# Antibody mutations against a CotY/CotZ spore coat protein

The target is a CotY/CotZ family spore coat protein from Sporosarcina.

Target sequence: MNSCCICKEMEKLLEEQKLLENFGKDCRYLQLPKKMDTIPFMLVSTDKFSNFQAIYNKGLTPFFRIESLIPSTCCAKLRLLKPSNLYGRYTNCVSELYALQKTDVCIYVNICCFIAIEPLAPQFVDRTPPFIEVKV

Starting antibody Fv, numbered sequentially along each chain: VH: QVQLVQSGAEVKKPGASVKVSCRASGYTFTRHQIHWVRQAPGQGLEWMGWSAPLLGKTNYTQKFQGRVTLTTDTSINTAYMELSRLRPDDTAVYYCARELNGPEFGPAFDPWGQGTLVTVSS VL: QSVLTQPPSASGSPGQSVTISCTGTSNDVVLYQDISWYQHHPGKAPKLMIYEDSKRPSGVPDRFSGSKSGNTASLTVSGLQAEDEADYYCNSAADSRTAVFGGGTKLTVL

Predicted complex (target, then binder):
Amino acid sequence: MNSCCICKEMEKLLEEQKLLENFGKDCRYLQLPKKMDTIPFMLVSTDKFSNFQAIYNKGLTPFFRIESLIPSTCCAKLRLLKPSNLYGRYTNCVSELYALQKTDVCIYVNICCFIAIEPLAPQFVDRTPPFIEVKV
Amino acid sequence: QVQLVQSGAEVKKPGASVKVSCRASGYTFTRHQIHWVRQAPGQGLEWMGWSAPLLGKTNYTQKFQGRVTLTTDTSINTAYMELSRLRPDDTAVYYCARELNGPEFGPAFDPWGQGTLVTVSS
Amino acid sequence: QSVLTQPPSASGSPGQSVTISCTGTSNDVVLYQDISWYQHHPGKAPKLMIYEDSKRPSGVPDRFSGSKSGNTASLTVSGLQAEDEADYYCNSAADSRTAVFGGGTKLTVL
């Protein structure tokens, strides 16, 4: 059973994500101000050294959450994350990124088709952009 | 009430520069981007660029790269558009506009300033 | 060529309905974008009439409505009144960091 190096790294990311997720499920002395359950990431494709993007509704997103991985085949189920800036406007640019919202869209990929995993801060996930006005 | 009040009309010669001001009131200036749009005589609206006062970031169309400078002064809630090396075809009414927050997949502008006529003639 | 195409003019009689179209040259500018609409009376600031394809800001009468089908957005003015005579512009993001306006439509009330 030969796993590529990216697949082994994705296994590690999934394990760390599970530790992060489980941290907030029990009575603990340390209380974090926000419960975090996701290590978001991007993938770099082999053919153009560019971020892989998938379609969500009106836009492309390069941002994912791993939901599951089959180590023997390195097939991963990825949840698409919808990116926005601090004004609530869609952006697929990391330099403008403020929030990543979990979507109900998942895709299946062969992780070994990628050459790099670029992790992002868990604090982005389910973060509310601060400058959205609430209408009554 | 939310307002954008712009500086008065300007007459300039070709090769000069103009700096139009846009003073904001009635909202938190640093929480919104400010856009600049112009309208030449007999023409439609032409988007020029935006400033983000909180972050000090700007963006412009390629057409204005090297000639336009967008700045803000957060101490007086004012945005500025400076256009250099003026040409007669830069004659237009220049507007500032505040971008609404919340719209996800496209900008919306409310309110707009009253406009500043810049005339460039020899 | 403009990436957002509007008819140069439209007209209607008082009390009637008029629809102004805004068609993108590609799906990136209408189908996959939220469209806003602006009313511009000569000598005044443009006014936001519709945002996010169909939402009205506070103070805009409900006789102004927006819709979208495929790569064409539409502004409909029902119950046409004399003060509705103006130029109307659609607007879209050209990409995540830029914007573009349609060429404008002059609405005449007969």

No experiment stands behind the structures or binding outcomes here; all are computed predictions.

## Around target K58, L86 and R89

Is it true that heavy F105I/light A93G would leave binding unaffected?

Prediction: No, binding would drop. Heavy F105 rests against target K58 and Y90, whereas isoleucine only grazes target R89. Heavy E104 also loses its backbone hydrogen bond with target Y90, and new contacts from heavy P103 and light Y32 apparently do not compensate. Light position 93 skims target R89 either way, so the missing aromatic ring is the likelier cause.

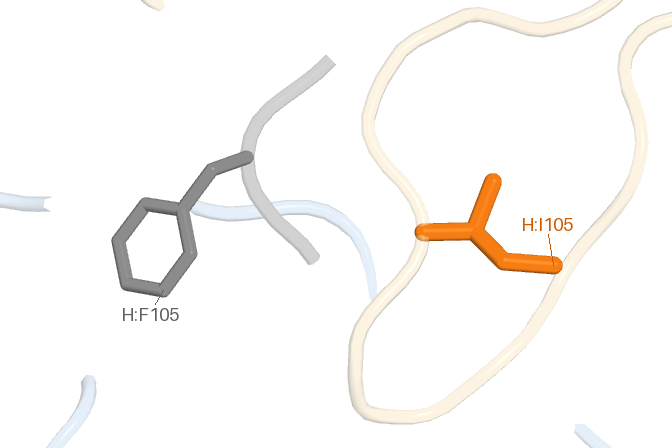
Heavy F105I is shown with the old binder laid onto the new pose, the old side chain gray and the new orange; target residues, blue in other close-ups, are too distant to appear. Dashes in these pictures mark polar contacts in a single prediction; the description keeps to bonds found in a majority of the models.

Is it correct to say that the heavy L55Y/G106S mutant outperforms the incumbent, still the starting design?

Prediction: It underperforms by a wide margin. In the incumbent, heavy L55 lies against target L86, and heavy G106 brushes target R89. The mutant cannot be placed reliably on the target, so its contacts are unknown. Both mutations add bulk, making crowding plausible.

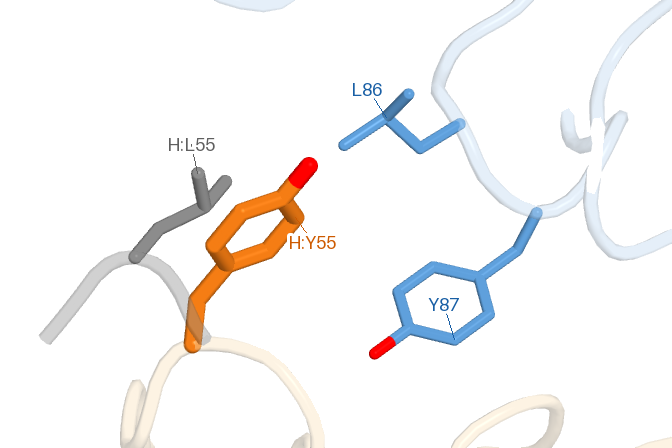
Heavy L55Y is shown with target L86 and Y87.

Suppose someone swaps in heavy L55R/light D34E. Would that be an upgrade for binding?

Prediction: No, a steep downgrade. Arginine puts a charge where heavy L55 meets hydrophobic target L86, while glutamate lengthens the side chain that forms a salt bridge with target K58. Either could upset the fit, but no trustworthy bound arrangement emerges to show which.

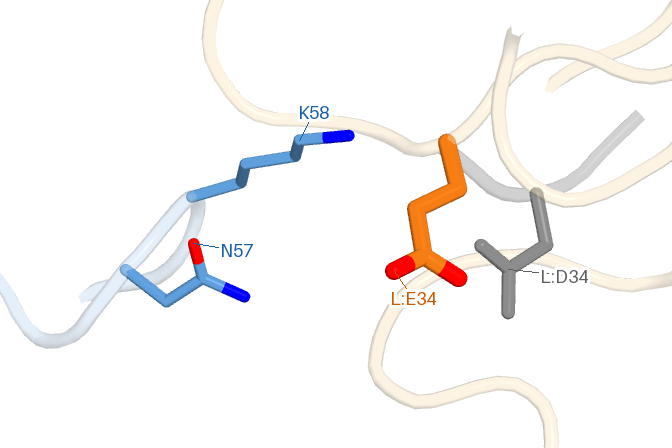
Light D34E is shown with target N57 and K58.

What happens to binding if we go with heavy G106F/light T98Q?

Prediction: Binding gets much weaker. Both original residues make only glancing contact with target R89, and the mutant's placement is uncertain. A large ring may not fit where glycine sits in CDR-H3, though the light mutation could also contribute.

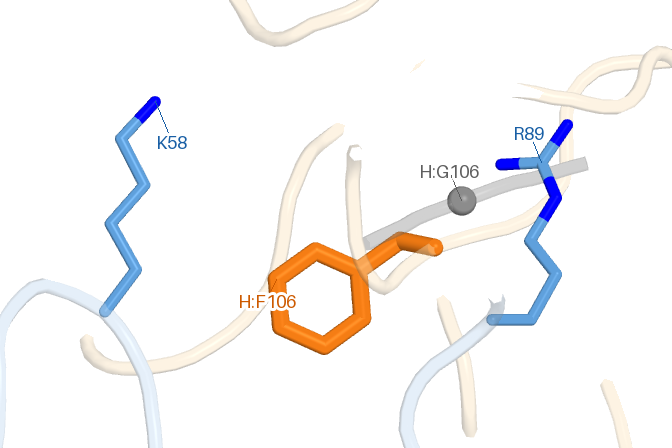
Heavy G106F is shown with target K58 and R89.

## The heavy loops along target Y87 and F131

Is the heavy Q33R/L55T mutant worse at binding than the incumbent?

Prediction: No, it is better, and it becomes the incumbent. Heavy R33 preserves glutamine's packing against target Y87 and adds a salt bridge to target E96, despite lying near the like charge of target R89. Heavy T55 retains only faint contact with target L86. The new charge pair probably outweighs these costs, although neither mutation is tested alone.

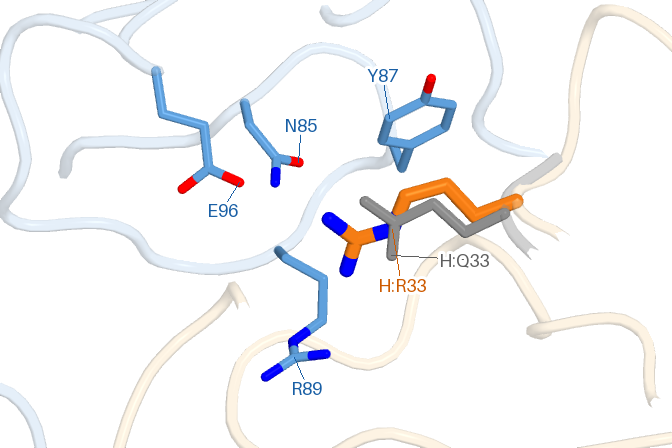
Heavy Q33R is shown with target N85, Y87, R89 and E96.

Does heavy N101G/P103F improve complementarity at the interface?

Prediction: No, binding is about unchanged, and the incumbent stays. Glycine gives up heavy N101's packing against target Y87 and F131, along with its hydrogen bond to the F131 backbone. Heavy F103, like proline, merely brushes the target. Elsewhere, heavy E104 gains packing with target Y90 while light S96 loses it with target T91. These contacts do not clearly explain the tie.

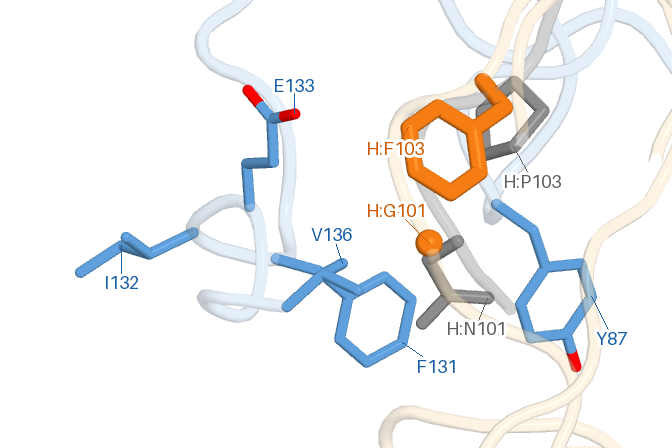
Heavy N101G/P103F is shown with target Y87, F131, I132, E133 and V136.

Is it true that heavy H32M/G106E would leave binding unaffected?

Prediction: No, binding would drop sharply. Heavy H32 lightly touches target Y87 and E133, and heavy G106 grazes target R89. Glutamate might seem a natural partner for that arginine, yet the mutant has no dependable modelled position. Serine, phenylalanine and glutamate at heavy 106 all accompany large losses, suggesting a need for glycine's size or flexibility, though each comes with another mutation.

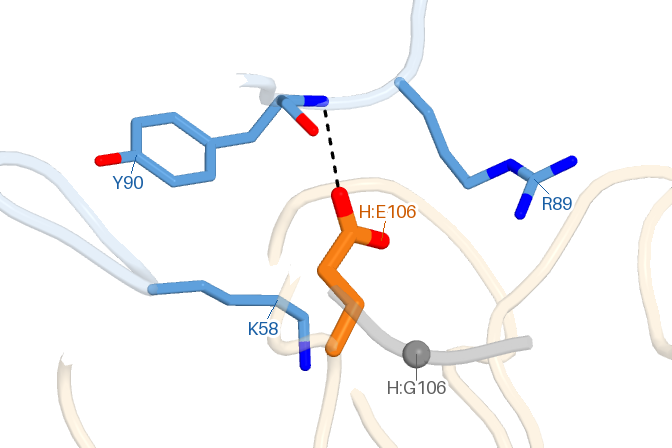
Heavy G106E is shown with target K58, R89 and Y90.

Is it correct to say that the heavy H32Y/F105Y mutant outperforms the incumbent?

Prediction: Performance is on par, so neither mutation is kept. Heavy Y32 turns a faint contact with target E133 into packing and a hydrogen bond, and heavy Y105 covers target K58, G59 and Y90 just as phenylalanine does. Heavy P107 gains packing with target R89, but heavy R33 loses its salt bridge to target E96. The changes may cancel.

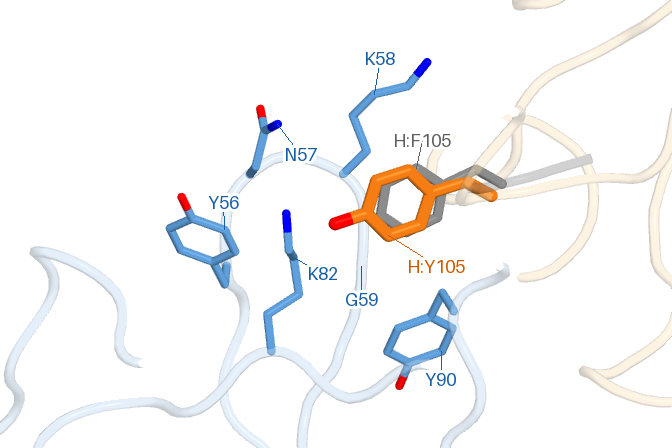
Heavy F105Y is shown with target residues including K58, G59 and Y90.

Suppose someone swaps in heavy R31N/P103T. Would that be an upgrade?

Prediction: Yes, an upgrade, and both mutations carry forward. Heavy N31 still leans on target F131, though arginine's hydrogen bond to the target P130 backbone disappears. Heavy T103 makes a backbone hydrogen bond to target R89, which proline only skims. Heavy F105 gains packing with target N57, while heavy N101 loses its hydrogen bond to target F131. Removing proline's constraint may let the loop settle more favorably, but the gain belongs to the pair.

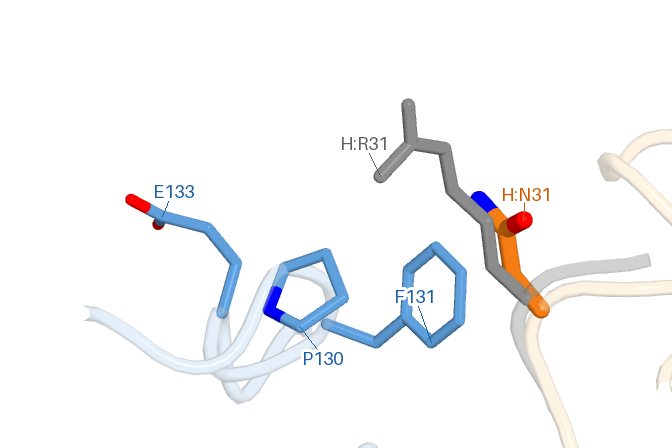
Heavy R31N is shown with target P130, F131 and E133.

## CDR-H3 and the light loops

What happens to binding if we go with heavy R98G/light S96N?

Prediction: Binding gets far weaker. Light S96 nestles against target R89 and T91 and hydrogen bonds to target T91 and E96; asparagine manages only slight contact with target R89 and Y90. Heavy R98 loses just a marginal contact with target K135. The lost serine bonds are a likely cause, although removing arginine could also unsettle the base of CDR-H3.

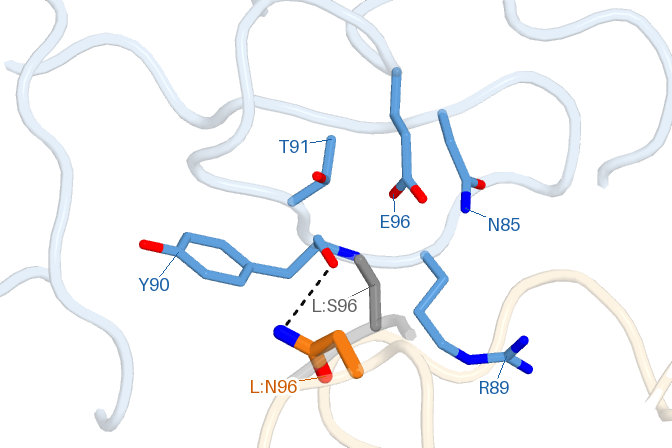
Light S96N is shown with target N85, R89, Y90, T91 and E96.

Is the heavy F105Y/D110F mutant worse at binding than the incumbent?

Prediction: No, it is better, and it takes over as incumbent. Heavy D110 scarcely reaches target V136, whereas phenylalanine sits against it, giving the valine a nonpolar partner. Heavy Y105 keeps the packing with target K58 and Y90 but not N57. Since heavy F105Y also appears in an earlier tie, D110F is the likelier contributor, though no mutant isolates it.

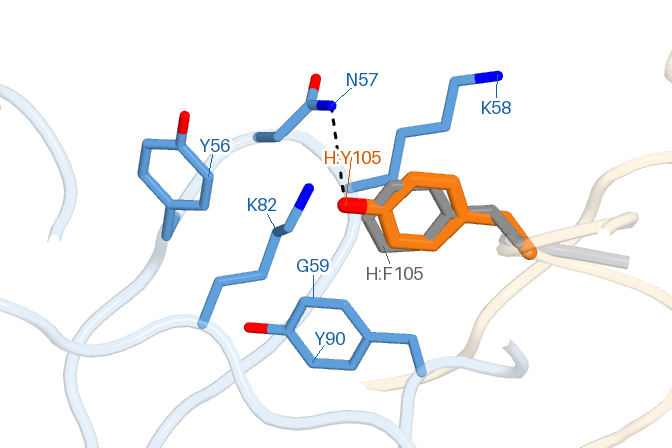
Heavy F105Y is shown with target residues including N57, K58 and Y90.

Does heavy N31R/light S96G improve complementarity at the interface?

Prediction: No, binding worsens greatly. Heavy position 31 lies against target F131 with either residue. Light G96, however, lacks serine's hydroxyl and loses the hydrogen bonds to target T91 and E96. Fresh contacts from heavy N101 and light R97 do not appear to make up for this. Both replacements of light S96 lose the same bonds, strengthening the inference that serine matters.

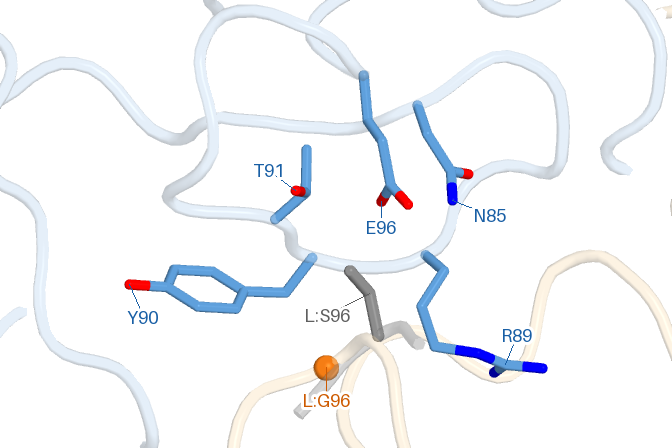
Light S96G is shown with target N85, R89, Y90, T91 and E96.

Is it true that heavy H32Y/N101P would leave binding unaffected?

Prediction: No, binding would fall a long way. Heavy position 32 stays at the fringe of target Y87, while proline forfeits heavy N101's packing against target Y87 and F131. Glycine loses that packing too in a mutant that ties, so contacts alone do not explain the drop. Heavy H32Y also appears in a tie, leaving proline's backbone restriction as the main suspect.

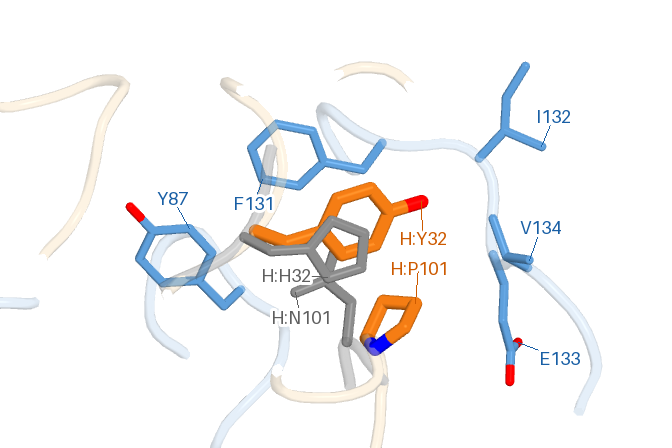
Heavy H32Y/N101P is shown with target Y87, F131, I132, E133 and V134.

Is it correct to say that the heavy T103P/light V30G mutant outperforms the incumbent?

Prediction: It underperforms, and the incumbent stays. Restoring proline removes heavy T103's backbone hydrogen bond to target R89. Light V30 has no consistent target contact, and glycine only grazes target K58. This supports a role for the hydrogen bond, although an effect of glycine on the light loop cannot be excluded.

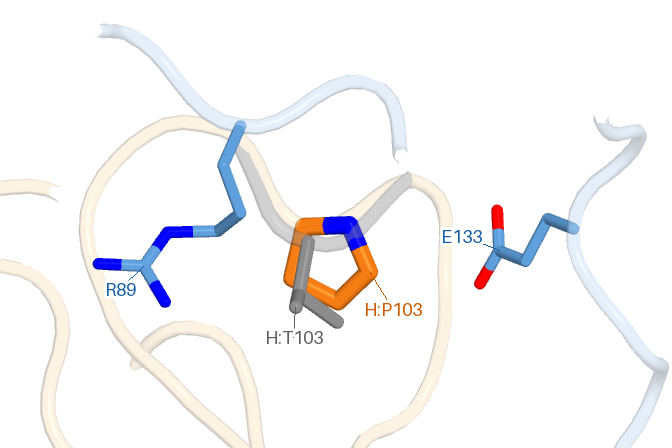
Heavy T103P is shown with target R89 and E133.

## The whole interface

The best design carries heavy R31N/Q33R/L55T/P103T/F105Y/D110F and an unchanged light chain. It is predicted to bind far better than the start, with moderate confidence in the modelled interface.

Final sequence: VH: QVQLVQSGAEVKKPGASVKVSCRASGYTFTNHRIHWVRQAPGQGLEWMGWSAPLTGKTNYTQKFQGRVTLTTDTSINTAYMELSRLRPDDTAVYYCARELNGTEYGPAFFPWGQGTLVTVSS VL: QSVLTQPPSASGSPGQSVTISCTGTSNDVVLYQDISWYQHHPGKAPKLMIYEDSKRPSGVPDRFSGSKSGNTASLTVSGLQAEDEADYYCNSAADSRTAVFGGGTKLTVL

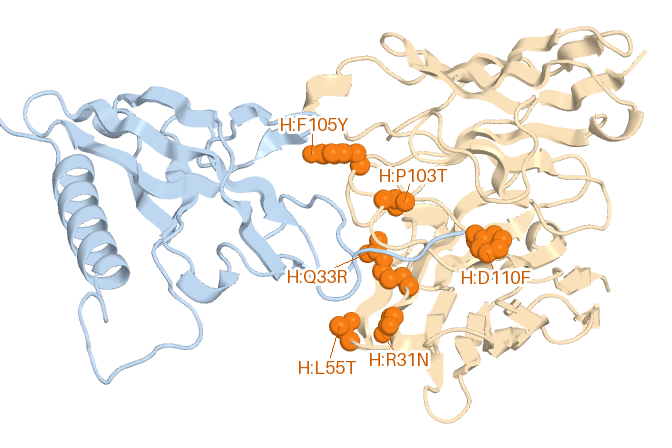
The final complex is shown with the target pale blue, the binder pale orange and side chains that differ from the start as orange spheres.

The predictions favor a CDR-H3 that follows the target's Y87 to Y90 loop through backbone hydrogen bonds from heavy G102, T103, E104 and G106. Around it they favor matched charges: light D34 and D53 for target K58, heavy E104 for target K82, heavy E99 for target R89, and heavy R33 and light R97 for target E96. They also favor an aromatic ring at heavy 105 against target K58 and Y90, a nonpolar ring at heavy 110 against target V136, and serine's small hydroxyl side chain at light 96. Heavy N31, L54 and N101 cover target F131.

With the caution that every mutation is tested in a pair, the predictions argue against replacing heavy G106 or light S96, placing proline at heavy 101 or 103, or using isoleucine at heavy 105. Bulky residues at heavy 55 and a longer acid at light 34 are also suspect, on thinner evidence.